This site on dTDP-4-dehydrorhamnose 3,5-epimerase asks a nanobody to deal with several kinds of chemistry at once. Strands present hydrophobic side chains and backbone groups available for hydrogen bonding, while neighbouring loops carry both acidic and basic residues. A binder has to cover the greasy parts without burying polar groups unpartnered. All structures and outcomes here are computed, with effects on binding inferred from models of the complex rather than measured.

Target sequence: MAGIDLPFVQDNHSRSSESVLRVLHFQKTKPQGKLVRVVRGEVFDAIVDIRKGSSTYGQWIGVTLSEENKSQLWVSPRLAHGFAVLSDTADFEYKCKGYYDPSDEGGLIWNDPDVGVEWPTGIEPI

Starting nanobody: QVQLVESGGGSVQAGGSLRLSCAASGQTDYLQTMGWFRQAPGKEREGVAALRPISGRTYYADSVKGRFTVSLDNAKNTVYLQMNSLKPEDTALYYCAAAWFASGEVFEPEEYDYWGQGTQVTVSA

The predicted pose of the binder on its target:
């Protein structure tokens, strides 16, 4: 079977008032891609490349998503993903390729010293 | 799922060396922590050494620093524990362990998802 671009199979709308996600998450055996945007509020999204053999293995990027900047973030399958809410609350809208299975999660603690994500100042998990 | 199989245990005189191997198979990509634990008779299982594949960083219990070296061969999916200058106190059943979650607590057994069967190391005085 040649490479297949999987369809988006799930649309999600969520609201968060947590100031910091405590874990950067990934799917262990059922990888999931996500197209993320913020429709209200502002968040700092972090992704970490956990793919062994990638030229960017162990590296991270951070992107600010907000209702004002209207930016979207594609989180490729097999990347770890987390965020910090910079506003009081934030409303996310995201579409997924591949289904989410909560029993299939792995992760990294948000302040993992081996990766070293640099979060905006003043951010502390609950 | 992940399977871990230890080998390389045996008997050695104090001051000697052994190299333990842990062959990992199954869905081993993206494991976040791999570690070595040991359990002597009548004692609790204790962490010995751990490795984070994402950074290559290694961690050691104080009792083995400078004597033991953990390493990973990604091509073979095999973790090694080189044990030098062995002491009778190092006598134990040695276990390999692996985790999907990197919690920062590399020596806590509860943080590991998969365990091998163990390989015996015996160090004679």
């Amino acid at each position: 079977m040649a490479g297949i671009d999987l369809p988006f199979v799930q649309d999600n709308h969520s609201r968060s008032s947590e100031s910091v996600l405590r874990v950067l998450h990934f799917q262990k055996t059922k990888p999931q891609g996500k197209l993320v945007r913020v429709v209200r509020g502002e968040v700092f999204d972090a992704i970490v490349d956990i793919r062994k053999g990638s030229s960017t293995y162990g590296q991270w990027i951070g992107v600010t998503l907000s209702e004002e900047n209207k930016s979207q973030l594609w989180v490729s399958p097999r990347l770890a993903h987390g965020f910090a809410v910079l506003s009081d609350t934030a409303d996310f809208e995201y579409k997924c390729k591949g289904y989410y299975d909560p029993s299939d999660e792995g992760g990294l603690i948000w302040n993992d010293p081996d990766v070293g994500v640099e979060w905006p100042t003043g951010i502390e998990p609950i | 799922q992940v399977q871990l199989v230890e080998s390389g245990g045996g008997s050695v005189q104090a001051g000697g060396s052994l190299r333990l191997s842990c062959a990992a198979s199954g869905q081993t990509d993206y494991l976040q922590t791999m570690g070595w634990f040991r359990q002597a008779p009548g004692k609790e299982r204790e962490g010995v050494a751990a490795l984070r594949p994402i950074s290559g960083r290694t961690y050691y219990a104080d009792s083995v620093k400078g004597r033991f070296t953990v390493s990973l061969d990604n091509a073979k999916n095999t973790v090694y524990l080189q044990m030098n200058s062995l002491k009778p106190e190092d006598t134990a059943l040695y276990y390999c362990a692996a985790a999907w979650f990197a919690s920062g607590e590399v020596f806590e057994p509860e943080e590991y998802d998969y365990w091998g069967q163990g390989t015996q190391v015996t160090v004679s005085a």

Residues are numbered sequentially along each chain, not by an antibody scheme. In the starting model, the binder's CDR1 lies against target F26, CDR2 gathers around target D114, and CDR3 pairs backbone to backbone with target G107 and I109. Each trial edits the template, meaning the best design so far.

## Trial 1: S103Y

Binder S103, in CDR3, only grazes target I109. With tyrosine there, the modelled interface deteriorates. The ring packs on target V23, while binder F101 gives up target L108 for E105 and G106. The contacts do not clearly explain the loss, though a rigid ring may sit awkwardly so close to the paired backbones.

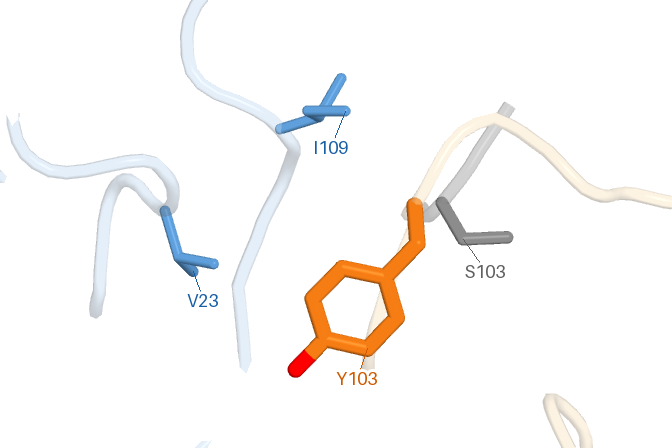
S103Y near target V23 and I109, with the old side chain in gray, the new one in orange and target residues in blue. The close-ups each come from a single predicted structure, whose polar contacts are dashed; the description keeps to bonds found in a majority of the models.

## Trial 2: Y30F

In CDR1, binder Y30 packs on target F26, I50, R51 and R78 and hydrogen-bonds to R78. Removing its hydroxyl is predicted to be harmless, but brings no gain, so the template stays. Phenylalanine keeps F26, I50 and R78, losing R51 and the hydrogen bond. The ring probably supplies most of what this position contributes.

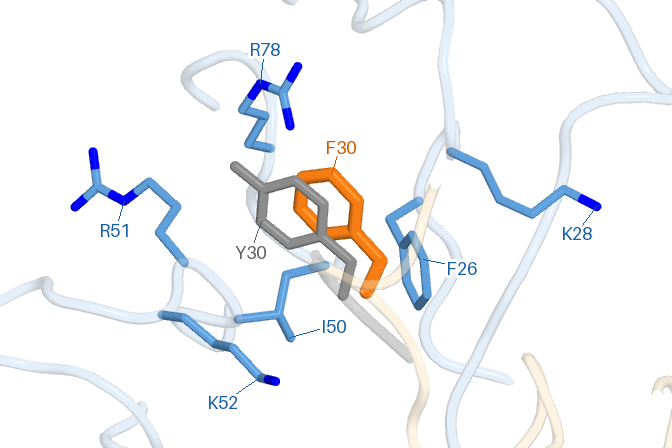
Y30F with target F26, K28, I50, R51, K52 and R78.

## Trial 3: Q27E + R57P + Y59F

Binder Q27, in CDR1, rests on target T29. In CDR2, binder R57 packs on target D114 and Y59 hydrogen-bonds to it. The combination is predicted to be very harmful, and the nanobody can no longer be placed reliably. Losing a positive charge and a donor beside the aspartate could be responsible, as could proline's constraint on the backbone, but no edit is isolated.

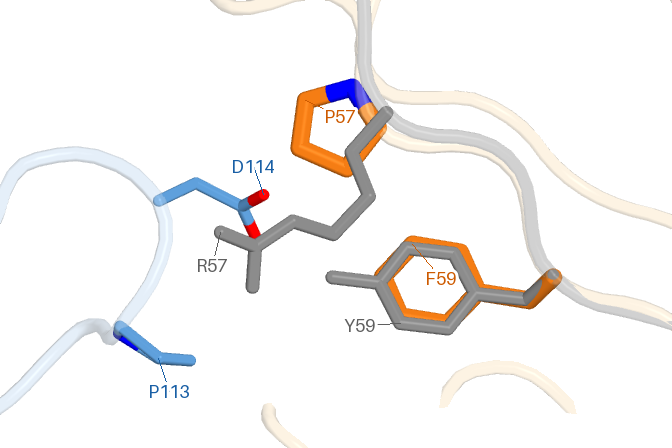
R57P and Y59F beside target P113 and D114, with the variant laid onto the template's pose.

## Trial 4: Y30M + P53G + I54R

Besides replacing the ring of binder Y30, this trial changes adjacent CDR2 residues. P53 lightly touches target K52 and Y57, while I54 packs on target I50, Y57, G58 and V115 and makes a backbone hydrogen bond to Y57. The modelled interface deteriorates severely, leaving no trustworthy arrangement. Arginine puts a charge into a largely nonpolar patch and glycine may loosen the loop, although the blame cannot be divided.

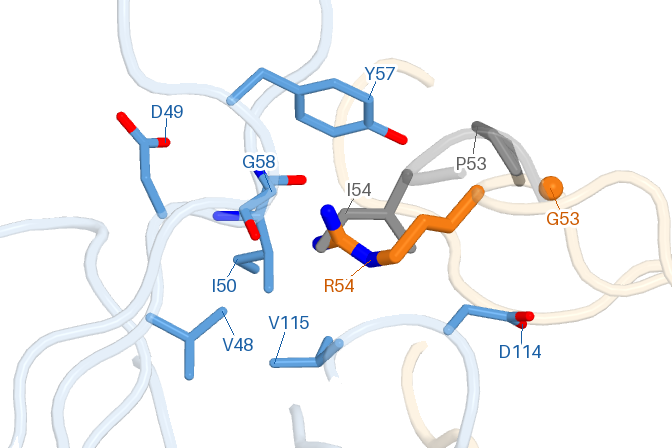
I54R and P53G with target V48, D49, I50, Y57, G58, D114 and V115.

## Trial 5: Y59H

The hydrogen bond to target D114 is the only steady contact made by binder Y59. Histidine leaves the modelled interface essentially unchanged and is not adopted. The shorter side chain makes no lasting contact with the target. That bond therefore seems dispensable, perhaps because binder R52 and S55 already serve the same carboxylate.

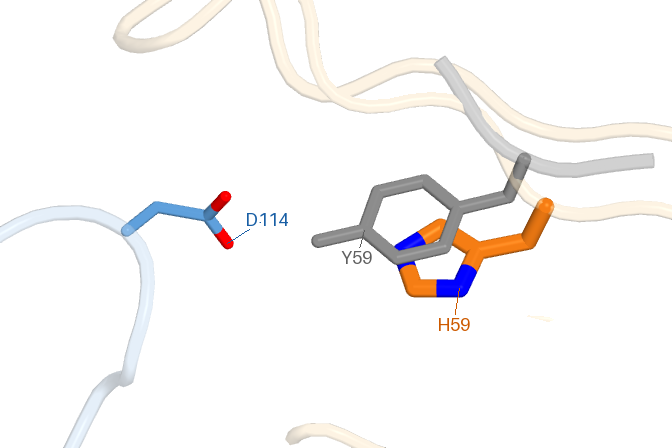
Y59H beside target D114.

## Trial 6: P53V

Binder P53, which just brushes target K52 and Y57, is now changed alone. Valine is predicted to be severely harmful, and no dependable complex emerges. Such faint contacts hardly account for so large a loss. More likely, proline's restricted backbone shapes CDR2 so that its neighbours meet the target properly.

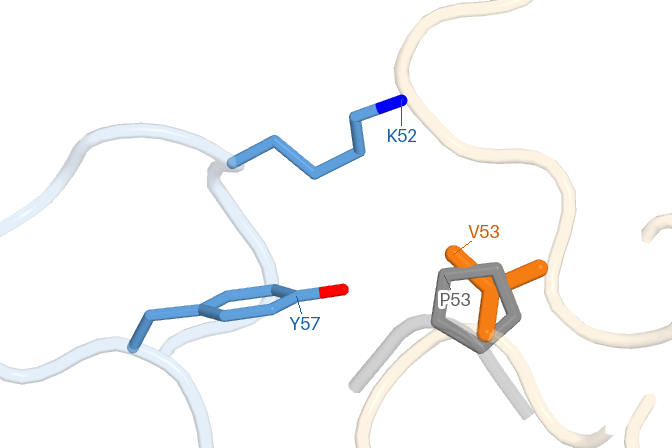
P53V near target K52 and Y57.

## Trial 7: Y59L + W100L + S103M

Binder Y59 hydrogen-bonds to target D114, and S103 skims target I109. W100, in CDR3, packs on target K28 and makes a backbone hydrogen bond with G107. The modelled interface improves, and all three edits enter the template.

L59 has no steady target contact, L100 keeps the contacts tryptophan made, and M103 packs on both target V23 and I109. Binder I54 loses target V115, and binder F101 trades L108 for E105 and G106. That trade also accompanied S103Y, so it cannot by itself explain the gain. Flexible methionine may fit the hydrophobic pair better than tyrosine does, but the credit belongs to the set.

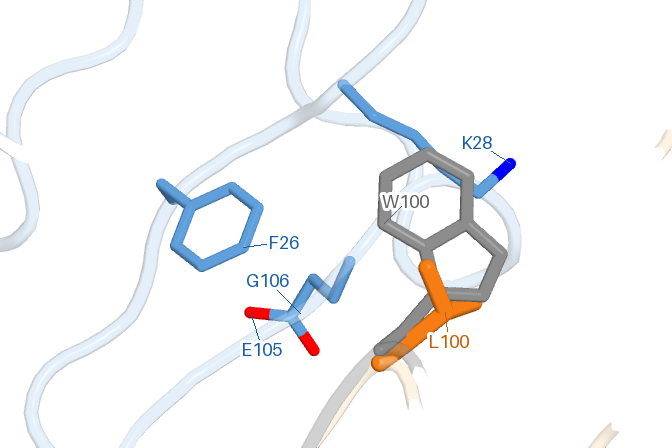
W100L with target F26, K28, E105 and G106.

## Trial 8: D29E + Y30F + R52P

Binder D29 is only marginally in contact with target I50 and K52. In this template, binder Y30 packs on target F26, K28 and R78, hydrogen-bonding to R78 and the K28 backbone. Binder R52, in CDR2, forms salt bridges with target D112 and D114. Together the edits are predicted to be very harmful, and the binding mode becomes uncertain. Since Y30F was tolerated on the earlier template, suspicion falls mainly on R52P, which removes the charge and constrains the backbone, though D29E may contribute.

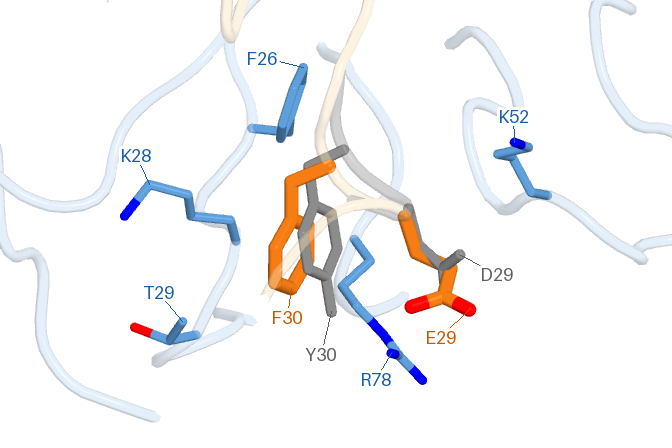
Y30F and D29E with target F26, K28, T29, K52 and R78, the variant laid onto the template's pose.

## Trial 9: L100S

Binder L100 lies against target K28, with its backbone bonded to G107. Shrinking it to serine is predicted to be helpful, and this variant becomes the template. The backbone bond survives, while the K28 contact goes, as does the packing of binder A102 on target L108.

Lost contacts do not explain a gain. However, tryptophan, leucine and serine all make the same backbone bond, which suggests that the main chain does the work here. A small polar side chain may simply be easier to accommodate near the charged K28 and E105 of the target.

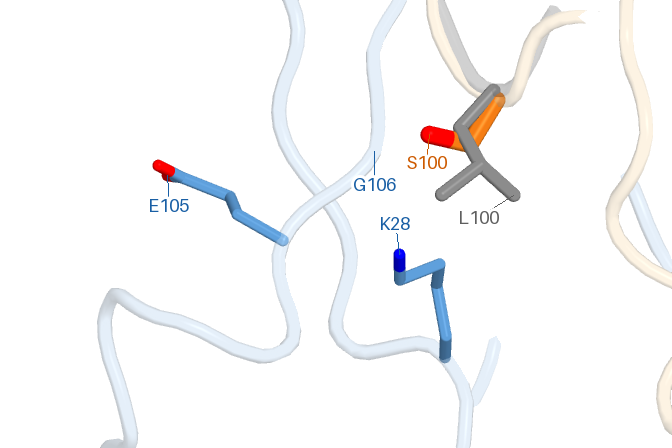
L100S near target K28, E105 and G106.

## Trial 10: R57I

In the current template, binder R57 both packs on target D114 and forms a salt bridge with it. On changing to isoleucine, the modelled interface deteriorates sharply, with no convincing placement of the binder. A branched hydrocarbon cannot compensate a carboxylate, so the lost charge pairing is the likely cause. This also makes R57P a plausible contributor in trial 3.

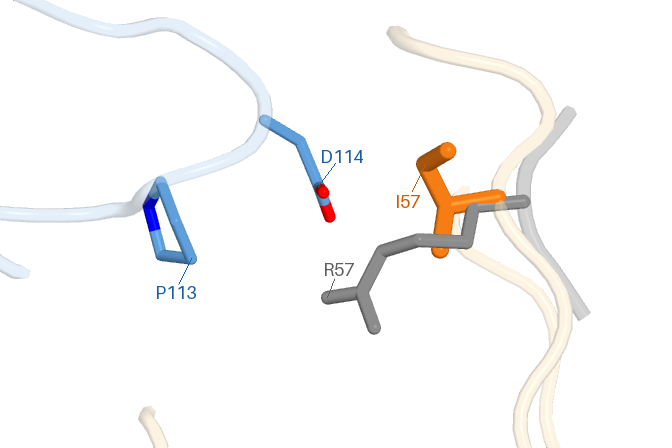
R57I beside target P113 and D114.

## Trial 11: A102M

Binder A102 sits in the paired stretch of CDR3, hydrogen-bonding through its backbone to target G107 and I109. Methionine is predicted to be harmful and is set aside. The backbone bonds remain, but the longer side chain finds no steady packing. The contacts reveal no specific defect, so the added bulk may just be a cost with no return.

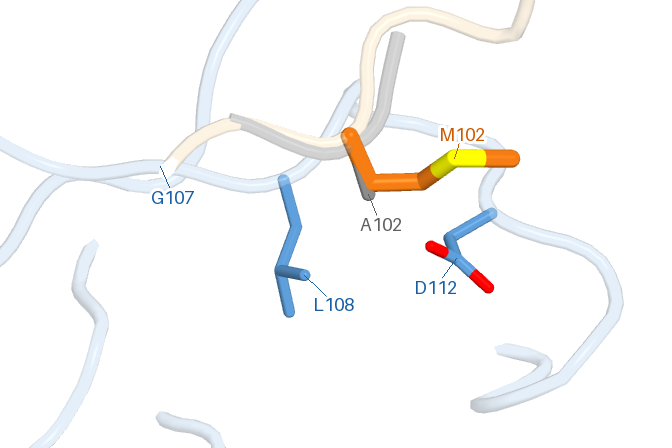
A102M with target G107, L108 and D112.

## Trial 12: T28A + Y30D + R52W

Binder T28 has no steady target contact, Y30 now packs on target F26 and K28, and R52 bridges target D112 and D114. The modelled interface deteriorates drastically, and the chains find no reliable fit. Aspartate replaces a ring beside a hydrophobic residue, and tryptophan offers bulk without charge to the acidic loop. Either could be enough, but the trial does not separate them.

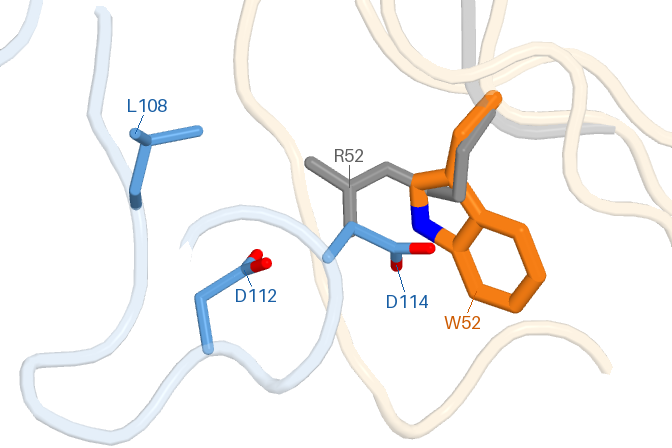
R52W with target L108, D112 and D114, the variant laid onto the template's pose.

## Trial 13: P53K + S55T + M103G

Binder P53 sits at the fringe of target K52 and Y57, S55 packs on and hydrogen-bonds to target D114, and M103 covers target V23 and I109. This set is predicted to be very harmful, leaving the binder's position in doubt. Given P53V, losing the proline may suffice. Glycine also removes the hydrophobic cover at position 103, and the effect of threonine cannot be read separately.

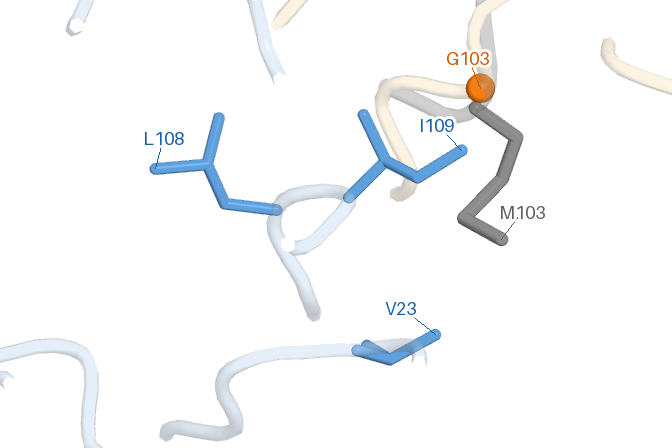
M103G near target V23, L108 and I109.

## Trial 14: R52I

Here the only edit is to binder R52, the salt-bridge partner of target D112 and D114. The modelled interface deteriorates greatly, and no credible docking remains. Arginine's broad, charged guanidinium group can engage both carboxylates, whereas isoleucine offers them nothing. Losing that pairing could also account for the results with proline and tryptophan at this position.

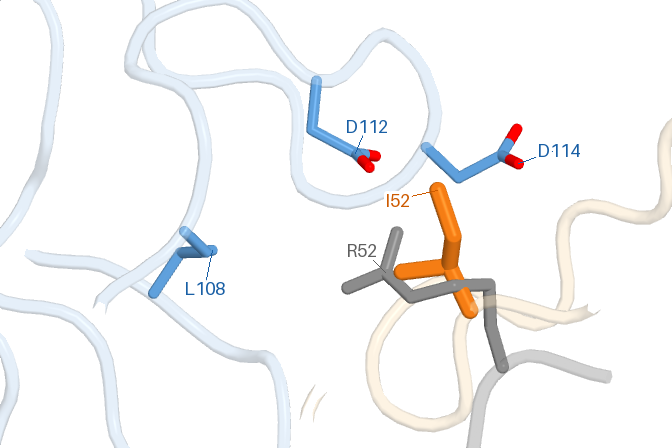
R52I with target L108, D112 and D114.

## Trial 15: S55N

Binder S55 lies against target D114 and hydrogen-bonds to it. Asparagine is predicted to be harmless, with no real advantage, so serine stays. N55 keeps both interactions, and binder Q27 gains a hydrogen bond to the backbone of target K28. A compact hydrogen-bond donor seems sufficient here, whether hydroxyl or amide.

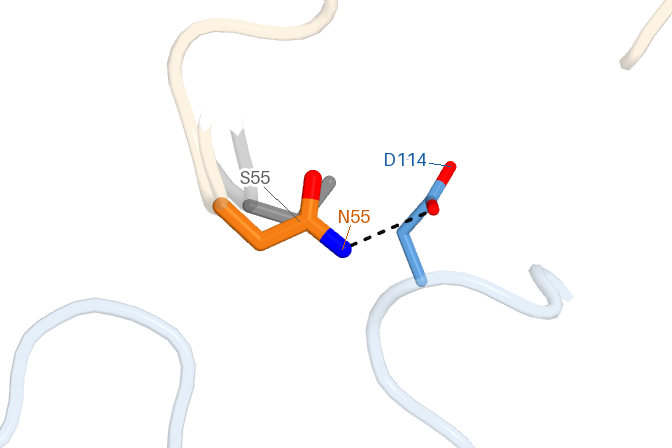
S55N beside target D114.

## Trial 16: Y30L + R52Y + R57H

Binder Y30 packs on target F26 and K28, while binder R52 pairs with target D112 and D114, and binder R57 with D114. Replacing all three is predicted to be severely harmful, and the model settles on no clear complex. Tyrosine and a mostly neutral histidine probably cannot stand in for the arginines, consistent with the single edits at both positions. The part played by Y30L is unresolved.

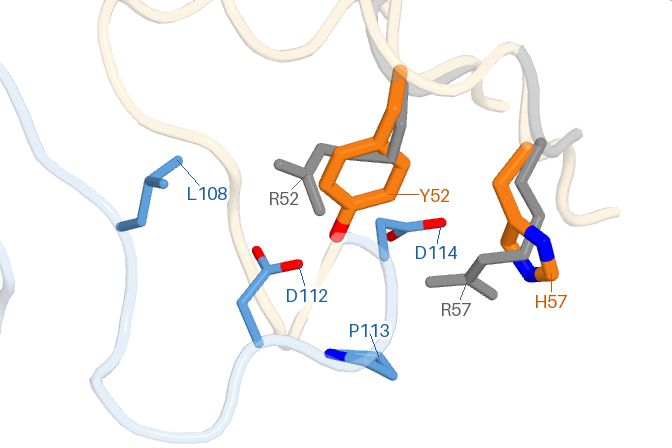
R52Y and R57H with target L108, D112, P113 and D114, the variant laid onto the template's pose.

## What this target wants

The best design is the template from trial 9, which differs from the start by Y59L + W100S + S103M. Its modelled interface is much improved and is predicted with confidence.

Final nanobody: QVQLVESGGGSVQAGGSLRLSCAASGQTDYLQTMGWFRQAPGKEREGVAALRPISGRTLYADSVKGRFTVSLDNAKNTVYLQMNSLKPEDTALYYCAAASFAMGEVFEPEEYDYWGQGTQVTVSA

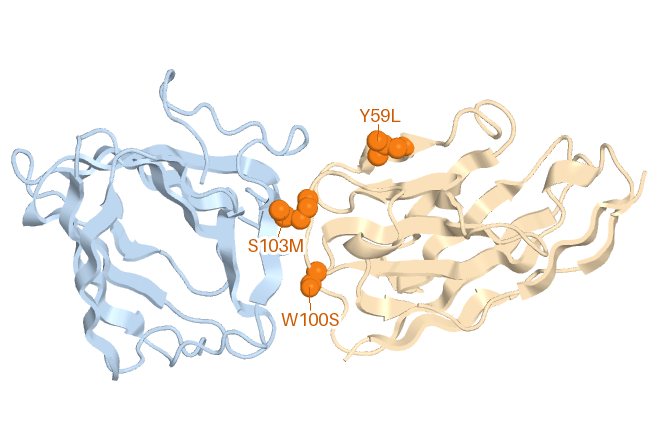
The final complex, with the target in pale blue, the binder in pale orange and the side chains that differ from the start as orange spheres.

At the target's acidic loop, the predictions favor arginine at binder positions 52 and 57, paired with D112 and D114, and serine or asparagine at 55. They also favor keeping P53, apparently for loop shape. Position 59 need not contact the target. Binder I54 packs on target Y57 and G58, though it is never tested alone.

Along the target strand at G107 and I109, they favor backbone pairing through small residues, serine at binder position 100 and alanine at 102. Binder F101 and M103 supply hydrophobic cover around target V23, with the caveat that F101 is never varied and methionine arrives with other edits. In CDR1, an aromatic ring at position 30 suits target F26, and its hydroxyl appears optional, at least on the starting design.

The models argue against removing either CDR2 arginine, replacing the proline, adding bulk at 102 or putting tyrosine at 103.